# Design review of a minibinder against a Pontibacter GCN5 family acetyltransferase

The target was a GCN5 family acetyltransferase from Pontibacter, or possibly one domain of it.

Target sequence: MKTTAPLLQLPVATDLYLRRATPADAAALYYIIDRDRPYLRRWLPFIDYSQDVADTEAYLKYVTAPTNTSDMVFVIVHEQEVCGLIGYKGIDKLNKKVEIGYWLAEGMQGKGIMRRSCQTLLSYAFEKLRMNRVEIRVGVGNDRSSNIPKKLGFTLEGVQRHGEILNGHFHDLEIYSLLRSEFNG

Starting binder sequence: MSKAERFLKIVLGLDEEELEQLREFIARKNPGELSYDDYLEAFENGQSQYFLQFLQIVKEFRRERR

Structure prediction before any mutation:
Amino acid sequence: MKTTAPLLQLPVATDLYLRRATPADAAALYYIIDRDRPYLRRWLPFIDYSQDVADTEAYLKYVTAPTNTSDMVFVIVHEQEVCGLIGYKGIDKLNKKVEIGYWLAEGMQGKGIMRRSCQTLLSYAFEKLRMNRVEIRVGVGNDRSSNIPKKLGFTLEGVQRHGEILNGHFHDLEIYSLLRSEFNG
Amino acid sequence: MSKAERFLKIVLGLDEEELEQLREFIARKNPGELSYDDYLEAFENGQSQYFLQFLQIVKEFRRERR
């Protein structure tokens, strides 16, 4: 009997790794979304559209489908528990650029988990995916999220005025970028 | 049929007749709201962040067909 190829897993630190998400992760991810909804919905437009496990499962099927070449999403696993999501979106192979998006369970904040996870995906983007440019977009005023690109040495390129609709209101987005030539591993 | 539309059929379990009914359902929305084709274009351009929003519209469509 031949084994299937294992899911891509990226070590980050002791007791912290990233693993490609699968639809089987829906229950763990939805549990976090449902539990932490007031916290997560403050800055993430999709939270209130995730209304049951089946919605999360459908999303995971969409982003992990073999024909989806624009998304590559990972669950964040800390001390053997899924605690959030991080991934590439809008993978643009022609222009060698990609955006990183992320969220983390409320109780896991302040532990350096997201910064270290993002560092790992920067290395993967530049070294394995051969990207030239990585973007992070953050709502103006979302200091926890903006601290990630700041600590990782991203350049703030400016503010995209009314860059998205969040809970019925236009919000400005800070646009951060990092180039391959600026990345030190 | 585009790659994104074919994929949505598979993930959402909709046949071609249901997709046309869904397109018509969405078109009855307020003028200026996103059409089925707007969502499809977004998905073809890698804007998967709108998937859950679209999914809620599909669920509403299914409820109204009962």

All structures and effects on binding described here were predicted by computation, and none was measured in a laboratory.

1. F43S/F51L/K59L was predicted to weaken binding greatly compared with the starting design, which served as the reference. In the reference binder, Phe43 lay against target Tyr62, Phe51 covered target Ala58, Tyr59 and Tyr62, and Lys59 formed salt bridges with target Asp52 and Asp55. The variant could not be placed reliably on the target. Losing two aromatic rings and a complementary charge probably undermined both the nonpolar and the acidic parts of the site.

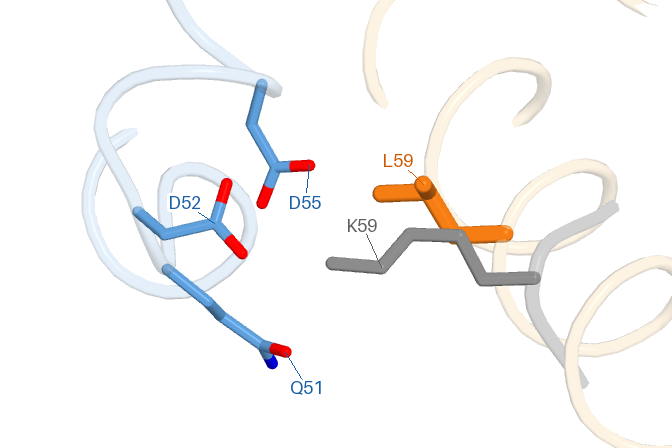
K59L is overlaid on the reference pose, with the old side chain in gray, the new one in orange, and target Gln51, Asp52 and Asp55 in blue. Dashes in these pictures mark polar contacts in a single prediction; some don't hold up in repeat predictions, and the text doesn't count them.

2. The calculation strongly disfavored Q53F/Q56S/K59Y. Binder Gln53 had rested on target Tyr49, while binder Gln56 had packed against target Tyr49 and Gln51 and hydrogen-bonded to the Tyr49 backbone and to Asp55. No dependable pose emerged. Serine may be too short to make those bonds, and tyrosine cannot supply the charge that binder Lys59 offered the target's aspartates.

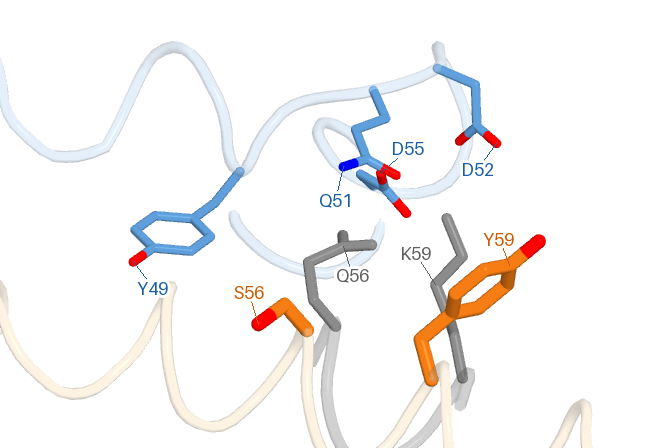
Q56S and K59Y are overlaid on the reference pose beside target Tyr49, Gln51, Asp52 and Asp55.

3. With F7Y/V11S/F51A, the design was far less likely to bind, by the model. On the binder's first helix, Phe7 had touched target Tyr62 and Ala65, and Val11 had touched target Lys61. The variant's position was too uncertain to assign contacts. Adding two hydroxyls while cutting binder Phe51 down to a methyl group plausibly left too little nonpolar surface against the target helix bearing Tyr62.

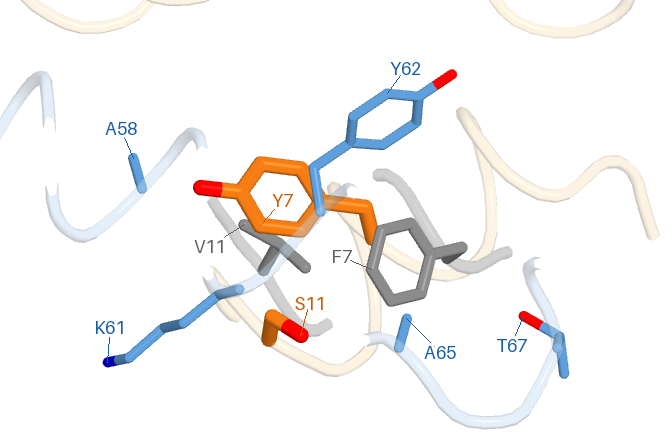
F7Y and V11S are shown with target Ala58, Lys61, Tyr62, Ala65 and Thr67.

4. F7L/F51D was predicted to weaken binding sharply. Both binder phenylalanines had met target Tyr62, and the model found no convincing placement for the variant. Leucine kept position 7 nonpolar, whereas aspartate put a charge where a ring had covered target Ala58, Tyr59 and Tyr62. Burying that charge would be costly, although this step did not separate the two changes.

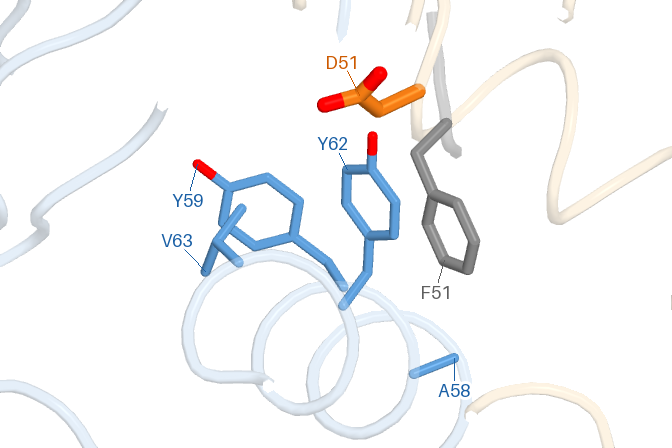
F51D is shown with target Ala58, Tyr59, Tyr62 and Val63.

5. F7Y/S48L/F51E was disfavored by the calculation. Binder Tyr7 kept the old contacts and added target Lys61, but binder Glu51 only grazed target Tyr62. Binder Ser48 had touched target Tyr62 and hydrogen-bonded to target Asp71; leucine, with no side-chain donor, lay against target Phe46 and Tyr59 instead. The binder shifted, picking up target Pro45, Thr67 and Ser70, while its Leu52 left target Tyr49 and Asp55 and its Leu55 also left Asp55. The new contacts apparently did not repay those losses.

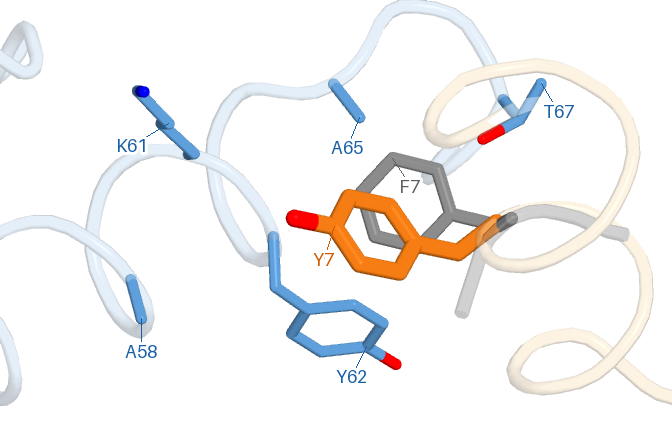
F7Y appears beside target Ala58, Lys61, Tyr62, Ala65 and Thr67.

6. L52F/Q56S made binding less likely, by the model. Binder Leu52 had sat among target Phe46, Tyr49, Asp55 and Tyr59, and phenylalanine kept these neighbors while also reaching target Ser50 and Thr56. Binder Ser56, however, lost the glutamine's hydrogen bonds and scarcely reached target Tyr49. Either the wider packing failed to offset the lost bonds, or the ring was itself a poorer fit.

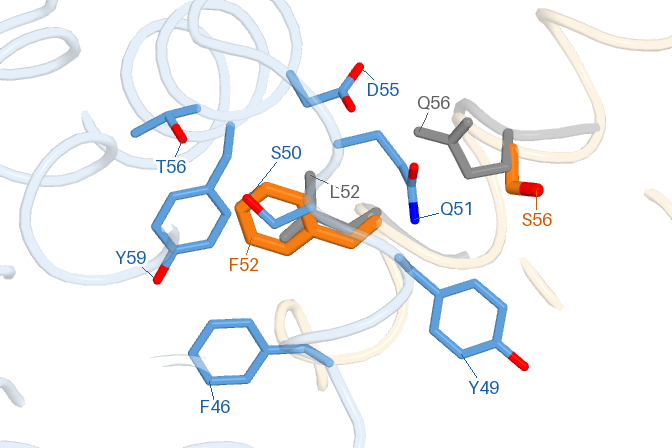
L52F and Q56S are drawn with target Phe46, Tyr49, Ser50, Gln51, Asp55, Thr56 and Tyr59.

7. For S48R/L52I/K59E, the prediction was much weaker binding. No trustworthy pose was obtained, so only the old contacts offer clues. Glutamate at binder position 59 would probably repel target Asp52 and Asp55, the lysine's former partners. The step also replaced the small serine that bonded to target Asp71 with a bulky arginine, and altered the branching of the side chain seated against target Phe46, Tyr49 and Tyr59.

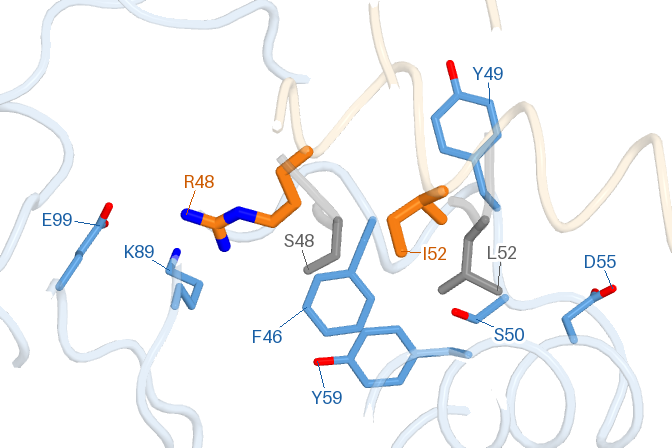
L52I and S48R are shown with target Phe46, Tyr49, Asp55, Tyr59, Lys89 and Glu99.

8. The calculation disfavored G46S/Q53L. Binder Leu53 rested on target Tyr49 as glutamine had, and Ser46, in a binder loop, remained at the fringe of target Ser70 and Gly90, now also near Asp71. Elsewhere, binder Phe43 gained a backbone hydrogen bond to target Tyr62, but binder Ser48 lost target Tyr62 and its bond to Asp71, and binder Leu52 lost target Tyr59. Replacing the flexible glycine may have disturbed the start of the binder's fourth helix.

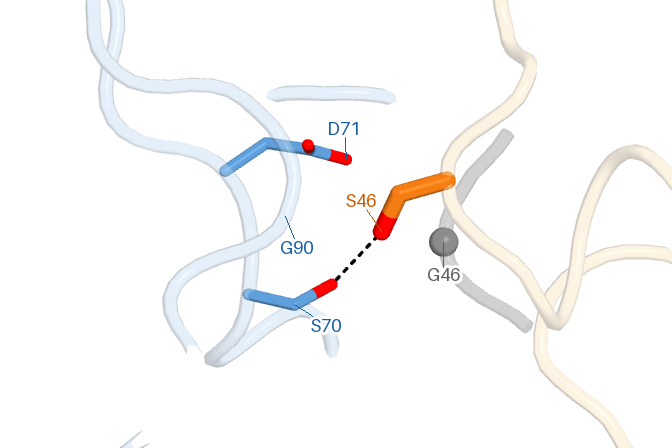
G46S is shown near target Ser70, Asp71 and Gly90.

9. V11W/L52V was predicted to weaken binding. Binder Trp11 lay against target Ala58, where valine had met target Lys61. Binder Val52 kept target Tyr49 and Tyr59 and added Ser50, but no longer reached Phe46 or Asp55. The shorter side chain probably filled this largely aromatic site less well, though the bulky tryptophan may also have contributed.

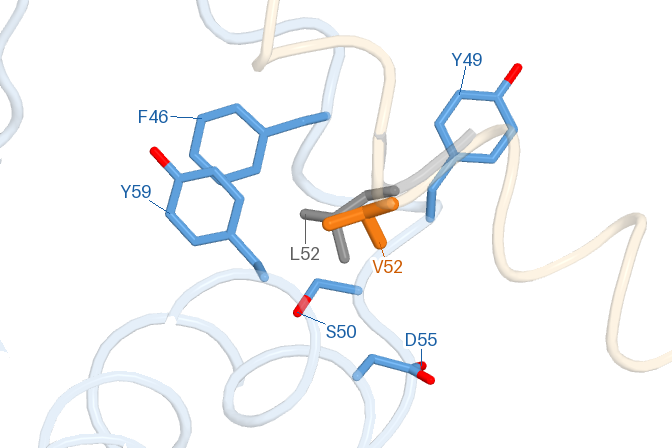
L52V appears among target Phe46, Tyr49, Ser50, Asp55 and Tyr59.

10. G46I/F51Y/K59R left the design much less likely to bind, by the model. Its placement was unreliable, and the old contacts did not single out a cause. The binder kept a ring at position 51 and a positive charge at 59, but a new hydroxyl and a larger charged group might each have fitted poorly. Isoleucine could also have strained the loop, where glycine had only skirted target Ser70 and Gly90.

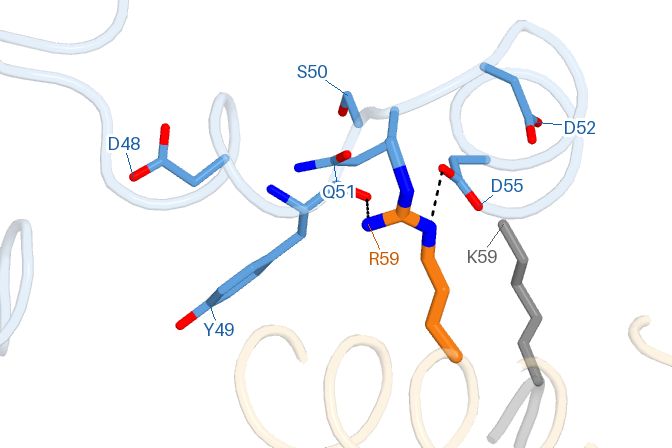
K59R is drawn with target Asp48, Tyr49, Ser50, Gln51, Asp52 and Asp55.

11. F43A/F51Q/L52I was disfavored by the calculation. Binder Ala43 hardly reached target Tyr62, binder Gln51 kept Tyr62 but lost target Ala58 and Tyr59, and binder Ile52 lost target Asp55. The pose moved, gaining contacts with target Pro45, Lys61 and Thr67 while binder Ser48 and Leu55 lost their partners. As in step 5, a polar residue at position 51 accompanied a shift, suggesting that Phe51 helped to seat the binder.

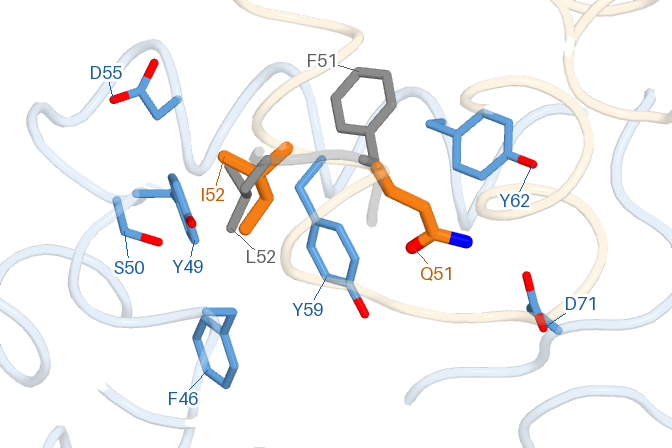
L52I and F51Q are shown with target Phe46, Tyr49, Asp55, Tyr59, Tyr62 and Asp71.

12. F7L/F43L was predicted to strengthen binding greatly, and the variant replaced the starting design as the reference. Both binder leucines kept contact with target Tyr62, and Leu7 retained target Ala65 and added Asn68. Binder Val11 gained target Ala58, while binder Ser48 gave up its packing on Tyr62. Smaller side chains that were still hydrophobic may have let the binder settle more comfortably around that tyrosine. Neither change was tested alone, but the presence of F7L here pointed to F51D as the likelier liability in step 4.

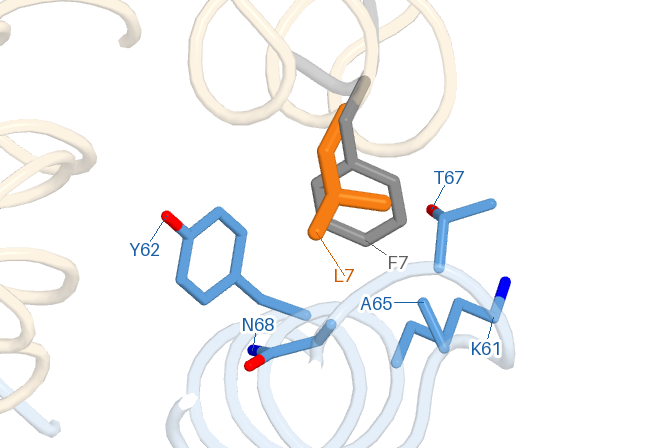
F7L is shown with target Lys61, Tyr62, Ala65, Thr67 and Asn68.

13. The calculation favored L22I/E41R/R63K, and these changes were carried forward with F7L/F43L in the new reference. None of the three binder positions contacted the target consistently before or after, and the only interface difference was that binder Leu7 lost target Asn68. The contacts did not explain the gain. An effect on the binder's own packing or charge distribution is possible.

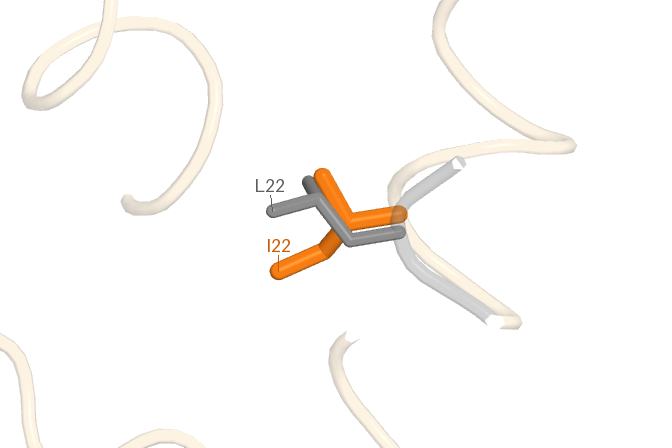
L22I is shown with no target residue close enough to be drawn.

14. L43I/Q49R/L52P was far less likely to bind than the new reference, by the model. Binder Ile43 still met target Tyr62, and binder Arg49 formed a salt bridge with target Glu164, where glutamine had merely brushed target Phe46. Binder Leu52, however, had contacted target Phe46, Tyr49, Ser50, Asp55 and Tyr59, and proline kept only Phe46. Binder Leu7 also lost target Ala65. Proline lacks the backbone hydrogen that a helix needs, and distortion together with lost packing probably outweighed the new salt bridge.

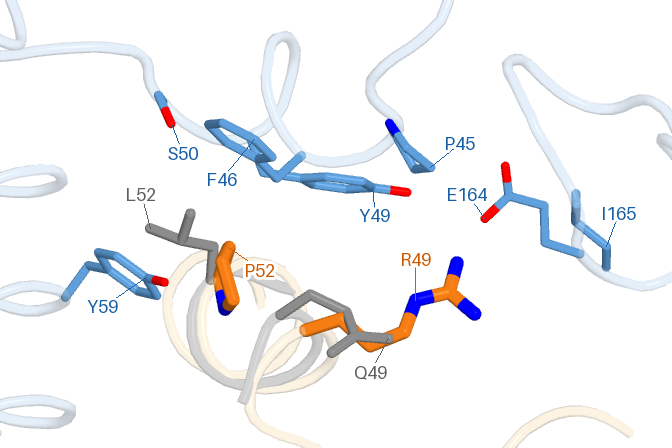
L52P and Q49R are drawn with target Pro45, Phe46, Tyr49, Ser50, Tyr59, Glu164 and Ile165.

15. A4I/L8W/L52R was predicted to weaken binding by a wide margin. Despite their greater size, binder Ile4 and Trp8 only skimmed target Tyr62, as alanine and leucine had in the reference. Binder Arg52 stayed against target Phe46, Tyr49 and Tyr59 but lost Ser50 and Asp55. Binder Leu55 gained target Ala58, and binder Gln56 lost target Gln51. A likely cost was partly burying the arginine's charge without a salt bridge to the target.

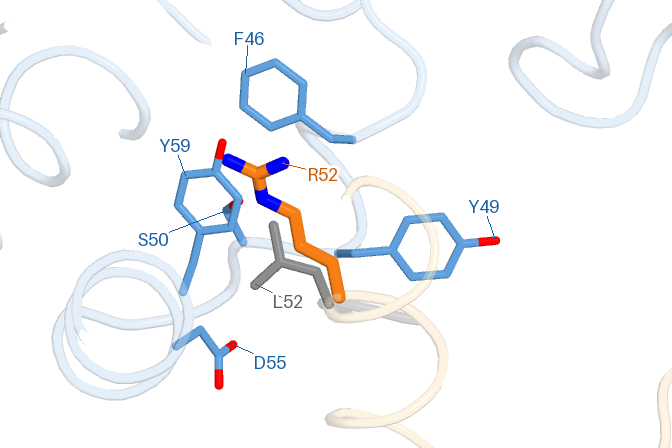
L52R appears among target Phe46, Tyr49, Ser50, Asp55 and Tyr59.

16. G46R/L52I/Q56H was disfavored by the calculation. Binder Arg46 turned the glycine's marginal contacts into packing against target Ser70 and Gly90, and hydrogen-bonded to the backbone of target Ile91. Binder Ile52 lost target Ser50 and Asp55, however, and binder His56 kept only its packing on target Tyr49, without the glutamine's hydrogen bonds. Gains at the loop seemed insufficient to replace the fourth helix's hold around target Asp55.

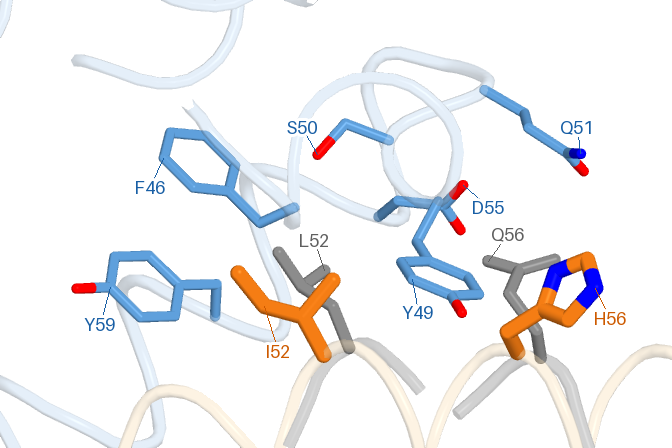
L52I and Q56H are shown with target Phe46, Tyr49, Ser50, Gln51, Asp55 and Tyr59.

The best design overall was the reference from step 13, carrying F7L/L22I/E41R/F43L/R63K. It was strongly favored over the starting design, and its interface was predicted with confidence.

Final binder sequence: MSKAERLLKIVLGLDEEELEQIREFIARKNPGELSYDDYLRALENGQSQYFLQFLQIVKEFRKERR

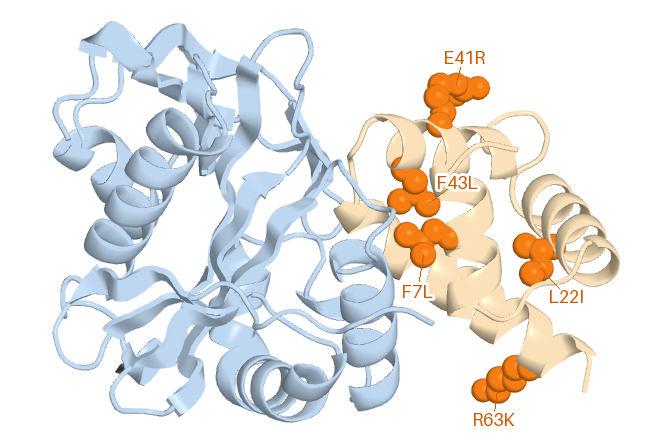
The whole final complex is shown with the target in pale blue, the binder in pale orange, and the side chains that differ from the start as orange spheres.

For this target, the predictions favor a binder with a hydrophobic center. Binder Phe51 supplied a nonpolar ring against target Ala58, Tyr59 and Tyr62, and binder Leu52 filled the site lined by target Phe46, Tyr49 and Tyr59. Beside target Tyr62, a pair of leucines at binder positions 7 and 43 was much preferred to a pair of phenylalanines, with the binder's compact Val11 lying on target Ala58 and Lys61.

Around that center, the predictions favor polar side chains of the appropriate reach. Binder Ser48 bonded to target Asp71, binder Gln56 bridged the target's Tyr49 backbone and Asp55, and binder Lys59 paired with target Asp52 and Asp55. Binder Gln53 and Leu55 added packing on target Tyr49 and Asp55, respectively. Away from the interface, binder Ile22, Arg41 and Lys63 were favored as a group.

The predictions argue against small, polar or charged residues at binder position 51, proline, arginine or beta-branched residues at 52, and giving up the polar bonds at 48, 56 and 59. Every variant that replaced binder Gly46, Phe51, Leu52 or Lys59 was disfavored, even when the substitution was conservative, and new peripheral contacts never made up for lost central ones. Because every step combined changes, these preferences for individual positions remain inferences.